Engineer: The target is a DUF2508 family protein from Paenibacillus.

Target sequence: MKRLWHGAKKWGQWWNRKERERQEAIELDRLLLVQEIQKAHKEWVTAQLRFEYVMEKEQIDYAVFALEAAEKRFEMLLKQAKGMQITQAEVCAGRSMEGSS

Starting antibody Fv, numbered sequentially along each chain: VH: EVQLLESGGGLVQPGGSLRLSCAASGFTFSTYTMSWVRQAPGKGLEWVSSINWNSVIIYYADSVKGRFTISRDNSKNTLYLQMNSLRAEDTAVYYCARFTPWLDFSPDDQAVWGQGTTVTVSS VL: QAVLTQPASLSASPGASASLTCTLRSGISVLVKDIYWYQQKPGSPPQYLLRYELDAYKQQGSGVPSRFSGSKDASANAGILLISGLQSEDEADYYCMIHHRLIFVFGGGTKLTVL

Modelled complex:
Amino acid sequence: MKRLWHGAKKWGQWWNRKERERQEAIELDRLLLVQEIQKAHKEWVTAQLRFEYVMEKEQIDYAVFALEAAEKRFEMLLKQAKGMQITQAEVCAGRSMEGSS
Amino acid sequence: EVQLLESGGGLVQPGGSLRLSCAASGFTFSTYTMSWVRQAPGKGLEWVSSINWNSVIIYYADSVKGRFTISRDNSKNTLYLQMNSLRAEDTAVYYCARFTPWLDFSPDDQAVWGQGTTVTVSS
Amino acid sequence: QAVLTQPASLSASPGASASLTCTLRSGISVLVKDIYWYQQKPGSPPQYLLRYELDAYKQQGSGVPSRFSGSKDASANAGILLISGLQSEDEADYYCMIHHRLIFVFGGGTKLTVL
């Protein structure tokens, strides 16, 4: 009796713990992706600035490649977020970091 | 108070040349990329050319490449478009434009259009 | 294949809403494009309305009423200009523009009629 009850109770506790661990992993993946998107957007804006204010013709090719790479990385991350059904509000949380001083 | 004023349009024969000017005021001209956009009669807007603040980055639409030359004189706050080997399809109103920079979303850095100058290429 | 495609015309009633679309060519994702919108009335130069990248990265043109707004429809690969509470003065041509491959590209324009 005690061993049967312990096994059934332990199986239920194991299952509940597995479900919590699964949900926590999903939330961490979403958080990390949101942070990467915000970083990628900032890097893309920086690349656009660098391109616009290029001082020498020799820097144009580098600035163009950097801009295109940053844009593609941002696009890739946004498509991944869409696949995870991350909302625009979650992505745009970085606006509070821009205004926080 | 930001203003762009185009001049130099007129009637010209095919194969002729024309030089457009755009006088800028009310902003620090020497820090902005400037553009030319044209609109043929009854048609939509077509980007023609852009030049960055220090003339290092210059781009043209394929339709005008090799015939048109964009330039600027930052000491005179003036943008230019030298148009050579003009064709009938170059007939349009030509607008000077300052498009919004990417750096911030300040209301002060909004896109601005001039009133346009008309170029007619006709035999 | 045009880079930006806009319907040639759109009609809507006063007080209603109009949704003007700007569809990007296959291979160009609307998700990463900053979409500019311009209004042009007959005999006048274009006027800047707004730009939209994301809700956190947008700009309303000076003096442009709040009933004009931008958005994107990712499933249609399109930028959207929404005009709510339509007024007769909103009858105009509307152009979208993007910065693509280092150049600016305009859509063909939509003539909005308010009936």
């Amino acid at each position: 009796m005690k061993r049967l009850w312990h096994g059934a109770k332990k199986w239920g506790q194991w299952w509940n713990r597995k479900e919590r661990e699964r949900q926590e992993a999903i939330e961490l993946d979403r958080l990390l992706l949101v942070q990467e998107i915000q970083k990628a957007h900032k890097e893309w804006v920086t690349a656009q600035l660098r391109f616009e204010y290029v001082m020498e013709k020799e820097q144009i090719d580098y600035a163009v490649f950097a801009l295109e790479a940053a844009e593609k990385r941002f696009e890739m991350l946004l498509k991944q977020a869409k696949g995870m059904q991350i909302t625009q509000a979650e992505v745009c949380a970085g606006r509070s970091m821009e205004g926080s001083s | 108070e930001v203003q762009l004023l185009e001049s130099g349009g007129g009637l010209v024969q095919p194969g002729g040349s024309l030089r457009l000017s755009c006088a800028a005021s009310g902003f620090t001209f020497s820090t902005y990329t400037m553009s030319w956009v044209r609109q043929a009669p009854g048609k939509g807007l077509e980007w023609v050319s852009s030049i960055n603040w220090n003339s290092v980055i210059i781009y043209y639409a394929d339709s005008v490449k090799g015939r048109f030359t964009i330039s600027r004189d930052n000491s005179k706050n003036t943008l230019y478009l030298q148009m050579n080997s003009l064709r009938a399809e170059d007939t349009a109103v030509y607008y000077c434009a300052r498009f919004t920079p990417w750096l911030d979303f300040s209301p002060d850095d909004q896109a601005v259009w001039g009133q346009g100058t008309t170029v007619t290429v006709s035999s | 294949q045009a880079v930006l495609t806009q319907p040639a015309s759109l009609s809507a009633s006063p007080g209603a809403s109009a949704s003007l679309t700007c569809t990007l060519r296959s291979g160009i994702s609307v998700l990463v494009k900053d979409i500019y919108w311009y209004q042009q009335k007959p005999g006048s130069p274009p006027q800047y309305l707004l730009r939209y990248e994301l809700d956190a990265y947008k700009q309303q043109g000076s003096g442009v009423p709040s009933r004009f707004s931008g958005s994107k429809d990712a499933s249609a690969n399109a930028g959207i200009l929404l005009i709510s509470g339509l007024q007769s003065e909103d009858e105009a041509d509307y152009y979208c523009m993007i910065h693509h491959r280092l150049i600016f590209v305009f859509g063909g324009g939509t003539k909005l009629t308010v009936l």

Analyst: None of these binders has been made or tested, so every structure and outcome is a prediction.

Engineer: What does heavy threonine 31 to serine, in CDR-H1, do?

Analyst: It performs about the same as the starting design in silico. Either residue hydrogen-bonds to target Tyr53 through its backbone, which probably explains why the methyl group is dispensable. The starting design remains the parent sequence, the one each step builds on and is compared with.

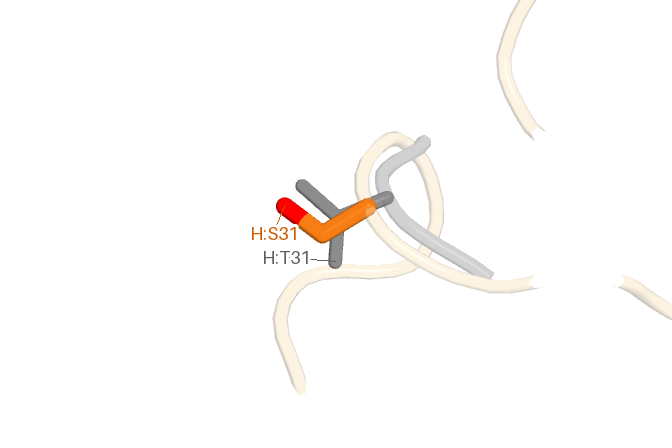
Heavy threonine 31 to serine, with the old side chain gray and the new one orange; target residues, blue in close-ups, are too distant to appear here. In every panel, a dashed line is a polar contact in that particular model; a bond that most other predictions lack is treated as absent in the text.

Engineer: And light valine 32 to threonine, in CDR-L1?

Analyst: That underperforms badly in silico. Light Val32 rests against target Glu71, Phe74 and Glu75, whereas the variant cannot be placed reliably on the target. Threonine has nearly the same shape, so the likely trouble is a hydroxyl where a nonpolar methyl used to fit.

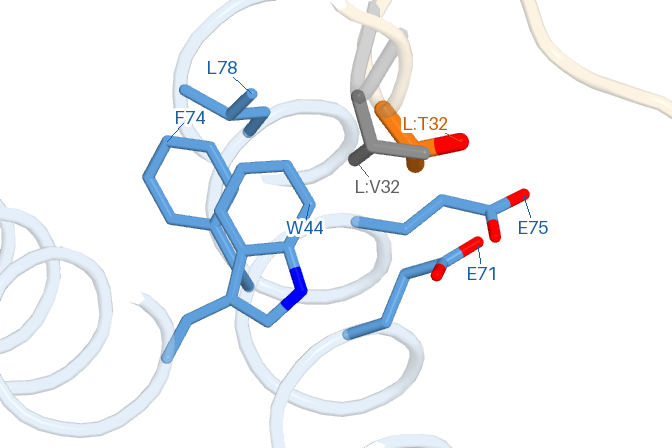
Light valine 32 to threonine, overlaid on the parent pose near target Trp44, Glu71, Phe74, Glu75 and Leu78.

Engineer: Suppose heavy threonine 33 to arginine, in CDR-H1, comes with light leucine 102 to glutamate, in CDR-L3.

Analyst: In silico, the pair underperforms by a wide margin and yields no dependable binding arrangement. In the parent sequence, heavy Thr33 hydrogen-bonds to target Glu52, and light Leu102 covers target Phe51 and Val64. Arginine may be too bulky, or glutamate too costly to bury on a hydrophobic patch, but this step cannot separate the two.

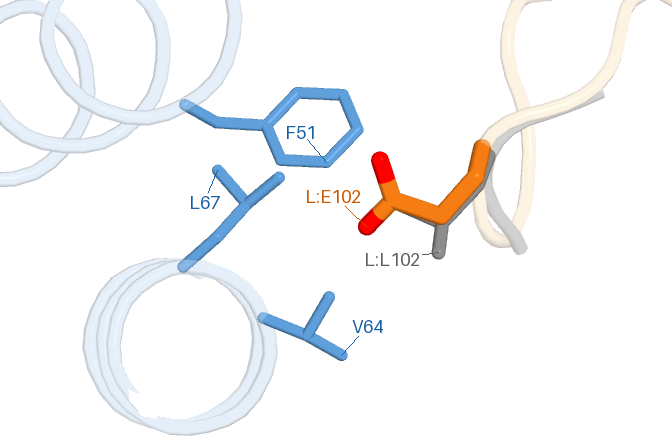
Light leucine 102 to glutamate, overlaid on the parent pose beside target Phe51, Val64 and Leu67.

Engineer: What about light tyrosine 52 to serine, in CDR-L2, with light leucine 102 to phenylalanine?

Analyst: They roughly match the parent sequence in silico and are not kept. Light Phe102 still covers target Phe51 and Val64 and reaches Leu67, while light Ser52 gives up the tyrosine's hydrogen bond to target Gln88. Among other shifts, light Glu53 and Tyr57 lose target His41. Gains and losses may cancel, or neither may matter much.

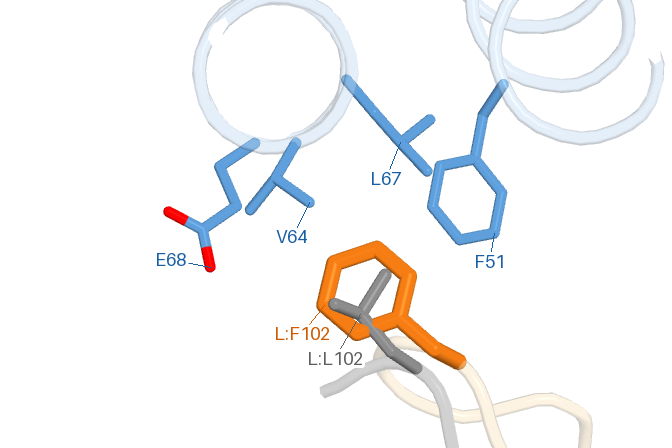
Light leucine 102 to phenylalanine, with target Phe51, Val64, Leu67 and Glu68.

Engineer: How does heavy tyrosine 59 to threonine, in CDR-H2, fare?

Analyst: It underperforms in silico. Heavy Tyr59 only grazes target Phe51 and Ile60, yet with threonine the antibody's placement becomes uncertain. Such faint contacts do not explain the loss, though the ring might help support its own loop.

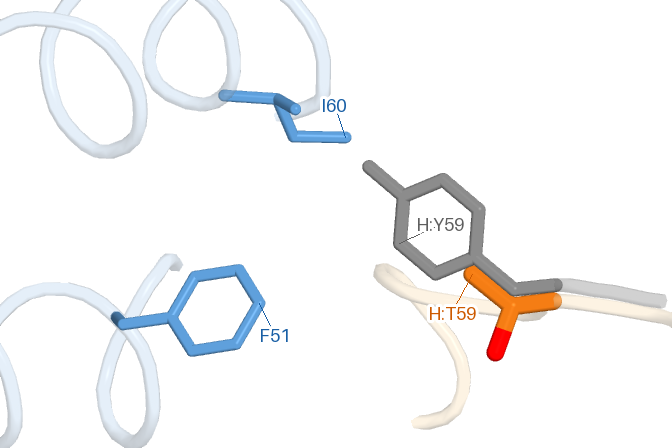
Heavy tyrosine 59 to threonine, near target Phe51 and Ile60.

Engineer: In the same loop, what comes of heavy tryptophan 53 to valine?

Analyst: The result is level in silico, so the parent sequence stands. Heavy Trp53 lies against target Tyr53 and Met55. Valine keeps the former contact while heavy Val56 picks up the latter, which may make up for the missing ring.

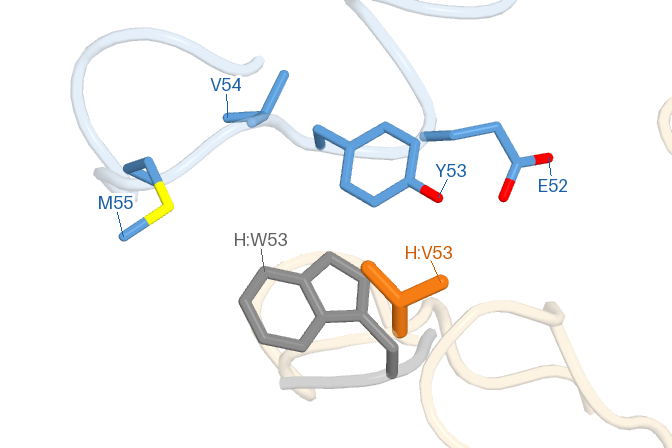
Heavy tryptophan 53 to valine, facing target Glu52, Tyr53, Val54 and Met55.

Engineer: And light tyrosine 52 to asparagine, on its own?

Analyst: It makes little difference in silico and is not carried forward. The hydrogen bond to target Gln88 disappears, light Leu54 leaves that residue too, and light Tyr57 leaves target His41. Meanwhile, light Glu53 gains a salt bridge with target Arg95. The tyrosine's hydrogen bond therefore seems replaceable.

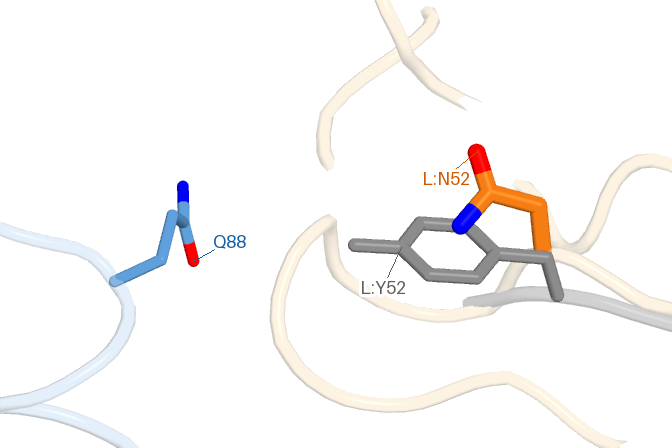
Light tyrosine 52 to asparagine, beside target Gln88.

Engineer: What does heavy tryptophan 53 to isoleucine give?

Analyst: Another near tie in silico, leaving tryptophan in place. Like valine, isoleucine holds target Tyr53 and cedes target Met55 to heavy Val56. The backbone hydrogen bond from heavy Thr31 to target Tyr53 also goes, without evident cost.

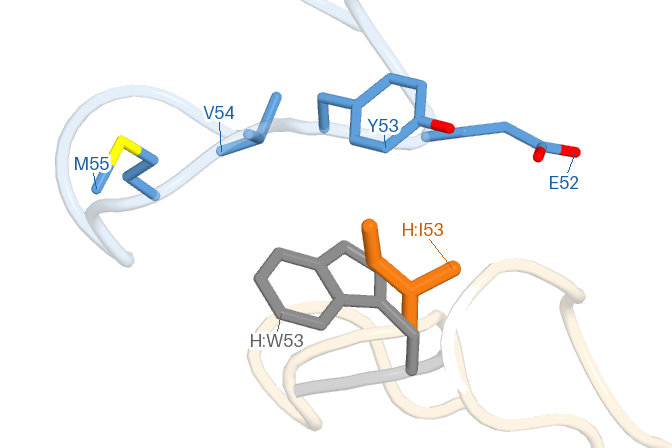
Heavy tryptophan 53 to isoleucine, with target Glu52, Tyr53, Val54 and Met55.

Engineer: Moving to CDR-H3, what about heavy tryptophan 102 to arginine?

Analyst: This substitution outperforms in silico and enters the parent sequence. The tryptophan leans on target Gln48, whereas arginine lies against target Trp44, and neighboring heavy Leu103 gains contact with target Val45. Arginine's flat, charged tip often suits aromatic rings, though the benefit could also come from the loop settling differently.

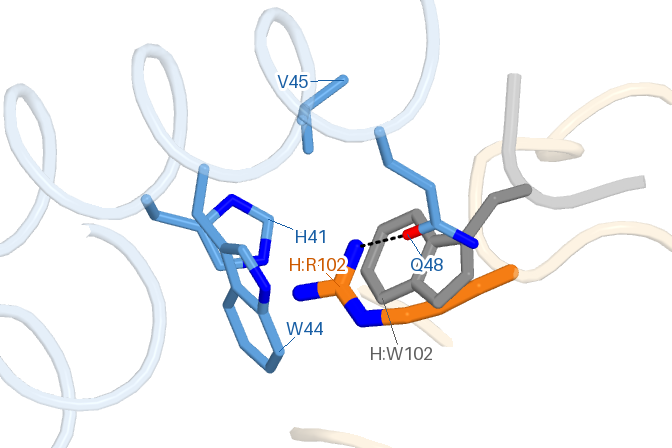
Heavy tryptophan 102 to arginine, among target His41, Trp44, Val45 and Gln48.

Engineer: On that background, how is light tyrosine 57 to histidine, in CDR-L2?

Analyst: Histidine underperforms in silico. It trades the tyrosine's packing against target His41 for a hydrogen bond to target Arg95. Elsewhere, heavy Trp53 bonds to the backbone of target Glu52 and light Arg101 pairs with target Glu68, while heavy Thr31 loses target Tyr53. The new polar contacts apparently fail to repay what is lost.

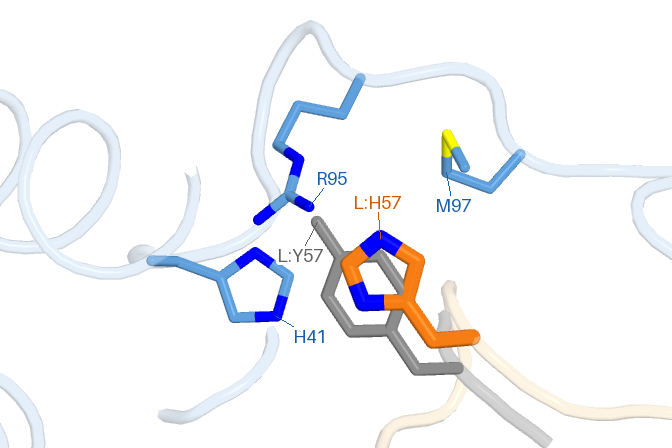
Light tyrosine 57 to histidine, near target His41, Arg95 and Met97.

Engineer: What happens with heavy tyrosine 59 to phenylalanine?

Analyst: It holds about even in silico, and tyrosine stays. In this parent sequence heavy Tyr59 just brushes target Phe51 and Val64, while phenylalanine sits more fully against Phe51. The hydroxyl appears unnecessary.

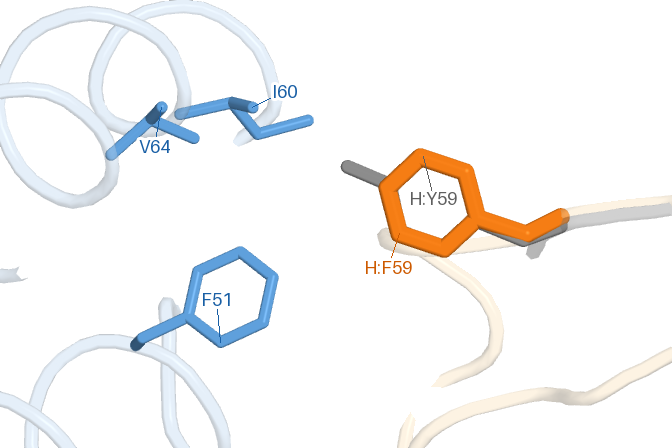
Heavy tyrosine 59 to phenylalanine, with target Phe51, Ile60 and Val64.

Engineer: And heavy asparagine 54 to tryptophan, also in CDR-H2?

Analyst: That variant underperforms severely in silico, with no trustworthy placement on the target. Heavy Asn54 hydrogen-bonds to the backbone of Val54, in a target loop between helices. A large indole probably cannot reproduce the small amide's geometry and may crowd that loop.

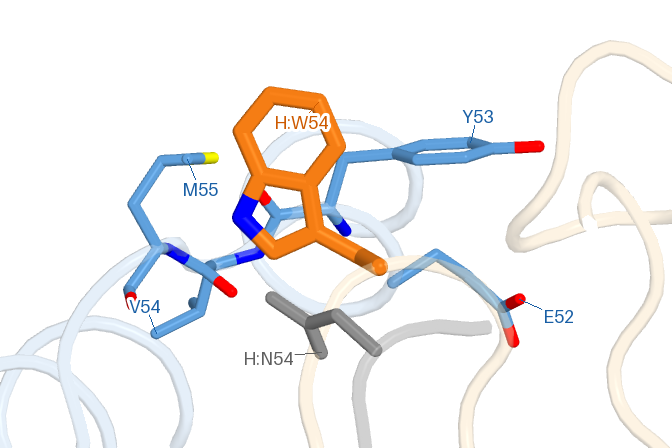
Heavy asparagine 54 to tryptophan, overlaid on the parent pose by target Glu52, Tyr53, Val54 and Met55.

Engineer: How about heavy tyrosine 59 to tryptophan?

Analyst: In silico it is on a par with the parent sequence, which is retained. Tryptophan rests on target Phe51, where tyrosine makes only glancing contact. With the aromatic residues interchangeable and threonine worse, this position seems to need a ring.

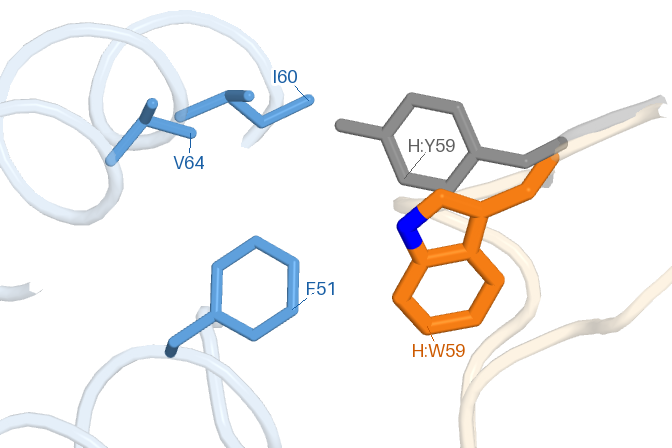
Heavy tyrosine 59 to tryptophan, near target Phe51, Ile60 and Val64.

Engineer: What does light histidine 100 to arginine do in CDR-L3?

Analyst: It strongly outperforms in silico, giving a new parent sequence. Light His100 has no consistent target contact, but arginine forms a salt bridge with target Glu68, plausibly through its longer reach and dependable positive charge.

Other contacts shift too. Heavy Pro101 meets target Glu52, and heavy Arg102 gains packing against target Leu49 and a hydrogen bond to target Tyr53. Heavy Leu103, light Ser29 and light Leu102 lose target Gln48, Glu75 and Val64, respectively. The salt bridge may thus be only part of the benefit.

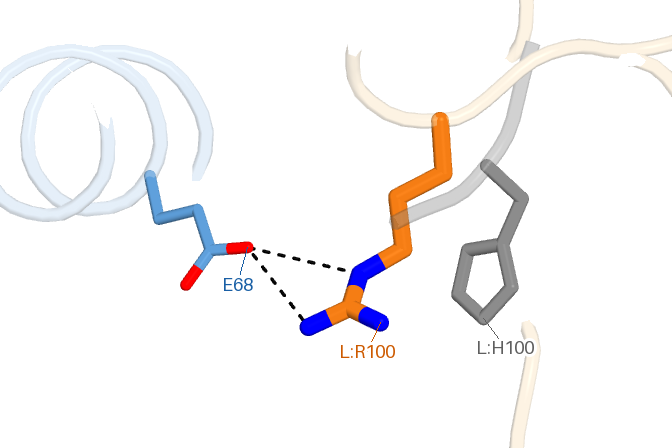
Light histidine 100 to arginine, beside target Glu68.

Engineer: Back in CDR-L1, what about light valine 32 to phenylalanine?

Analyst: Phenylalanine underperforms in silico. Light Val32 now nestles among target Trp44, Glu71, Phe74 and Glu75, while the ring lies farther along the helix, on Glu75, Leu78 and Lys79. Taken with the threonine result, this suggests a site suited to something both small and nonpolar.

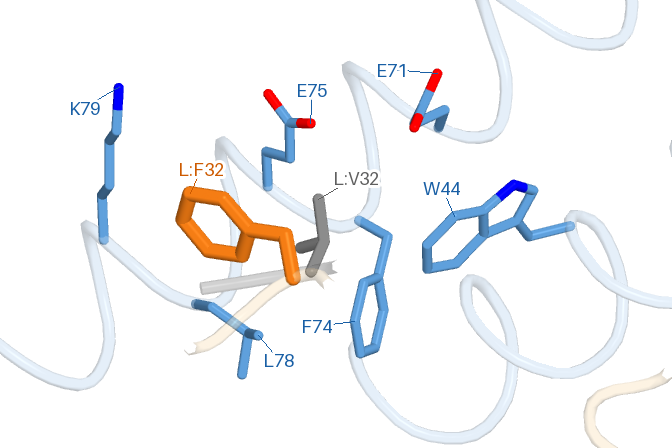
Light valine 32 to phenylalanine, with target Trp44, Glu71, Phe74, Glu75, Leu78 and Lys79.

Engineer: What if heavy proline 101 to alanine, in CDR-H3, accompanies light glutamate 53 to leucine, in CDR-L2?

Analyst: Together they outperform in silico, and both join the parent sequence. Heavy Pro101 contacts target Gln48 and Glu52, whereas alanine scarcely reaches Gln48. Light Leu53 replaces the glutamate's hydrogen bond to target His41 with packing against target Trp44.

New hydrogen bonds link the heavy Leu103 backbone to target His41, light Ser29 to target Glu75, and the light Ala56 backbone to target Arg95. Heavy Arg102 loses its bond to target Tyr53, and light Val32 leaves target Trp44. Hydrophobic cover from leucine or a freer backbone from alanine could help, but neither substitution can be credited alone.

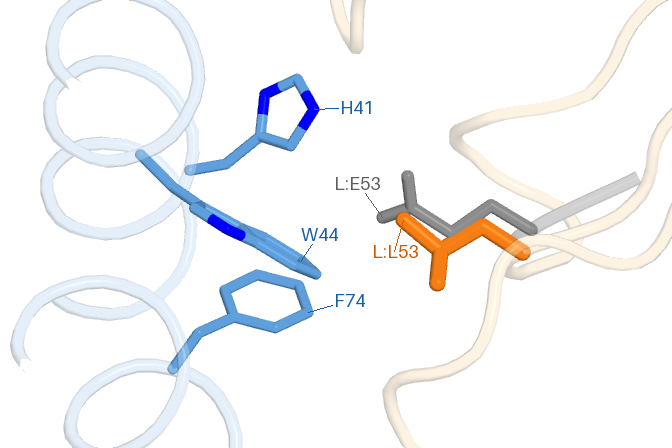
Light glutamate 53 to leucine, among target His41, Trp44 and Phe74.

Engineer: How does heavy asparagine 52 to lysine, in CDR-H2, compare?

Analyst: It underperforms sharply in silico. Heavy Asn52 hydrogen-bonds to the backbone of target Glu52. Lysine keeps that bond and reaches the backbones of target Phe51 and Val54, and other heavy residues add contacts. However, heavy Thr33 and Ile57 lose target Glu52, and heavy Thr31 loses target Tyr53. Burying a long, charged side chain and disturbing its neighbors may cost more than the added bonds return.

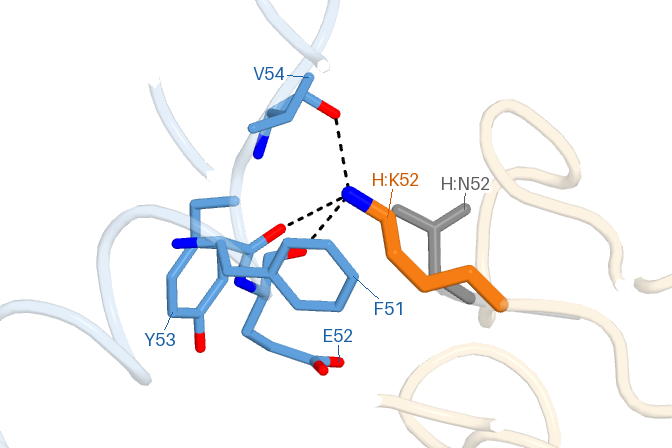
Heavy asparagine 52 to lysine, with target Phe51, Glu52, Tyr53 and Val54.

Engineer: And heavy tryptophan 53 to histidine?

Analyst: Performance is essentially unchanged in silico, so tryptophan remains. Histidine keeps target Tyr53 and lets go of target Met55, while light Ala56 gains packing against target Val91 and Arg95. Every residue tried here touches target Tyr53, which may be all this position needs.

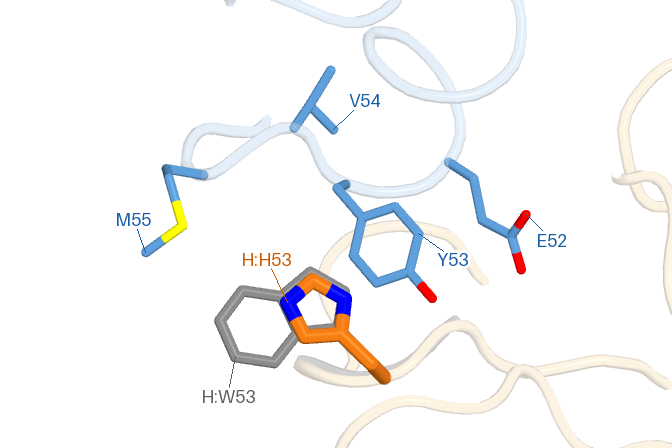
Heavy tryptophan 53 to histidine, facing target Glu52, Tyr53, Val54 and Met55.

Engineer: Which design ranks highest overall?

Analyst: The one combining heavy proline 101 to alanine, heavy tryptophan 102 to arginine, light glutamate 53 to leucine and light histidine 100 to arginine. It far outperforms the start in silico, and its interface is predicted with confidence.

Its sequence: VH: EVQLLESGGGLVQPGGSLRLSCAASGFTFSTYTMSWVRQAPGKGLEWVSSINWNSVIIYYADSVKGRFTISRDNSKNTLYLQMNSLRAEDTAVYYCARFTARLDFSPDDQAVWGQGTTVTVSS VL: QAVLTQPASLSASPGASASLTCTLRSGISVLVKDIYWYQQKPGSPPQYLLRYLLDAYKQQGSGVPSRFSGSKDASANAGILLISGLQSEDEADYYCMIHRRLIFVFGGGTKLTVL

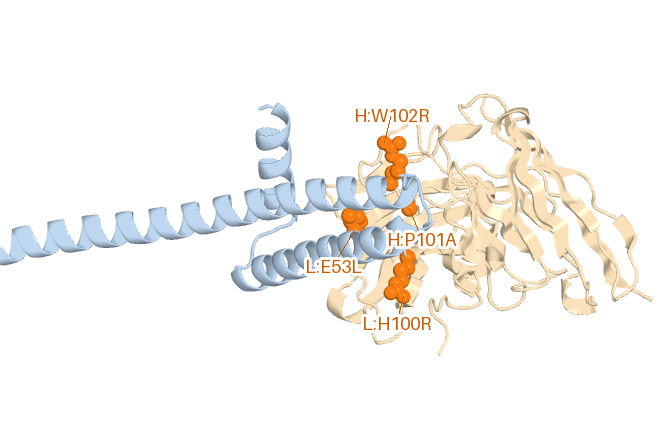
The whole final complex, with the target pale blue, the binder pale orange and the side chains that differ from the start as orange spheres.

Engineer: What does this target want from a binder?

Analyst: On the light chain, the predictions favor positive charge facing target Glu68, supplied by light Arg100 alongside Arg101. They favor small, nonpolar light Val32 against target Glu71 and Glu75, and tyrosine over histidine at light 57, by target His41. Light Leu53 on target Trp44 is favored together with heavy Ala101. A hydrophobic residue at light 102 appears to suit target Phe51, although that evidence comes only from paired substitutions.

On the heavy chain, they favor arginine over tryptophan at 102, an aromatic ring at 59 beside target Phe51, and compact asparagines at 52 and 54 to hydrogen-bond with the target backbone. Heavy 31, heavy 53 and light 52 tolerate the alternatives tried.

The predictions argue against long or bulky replacements for those asparagines, a polar or large residue at light 32, removing the ring at heavy 59, and combining arginine at heavy 33 with glutamate at light 102.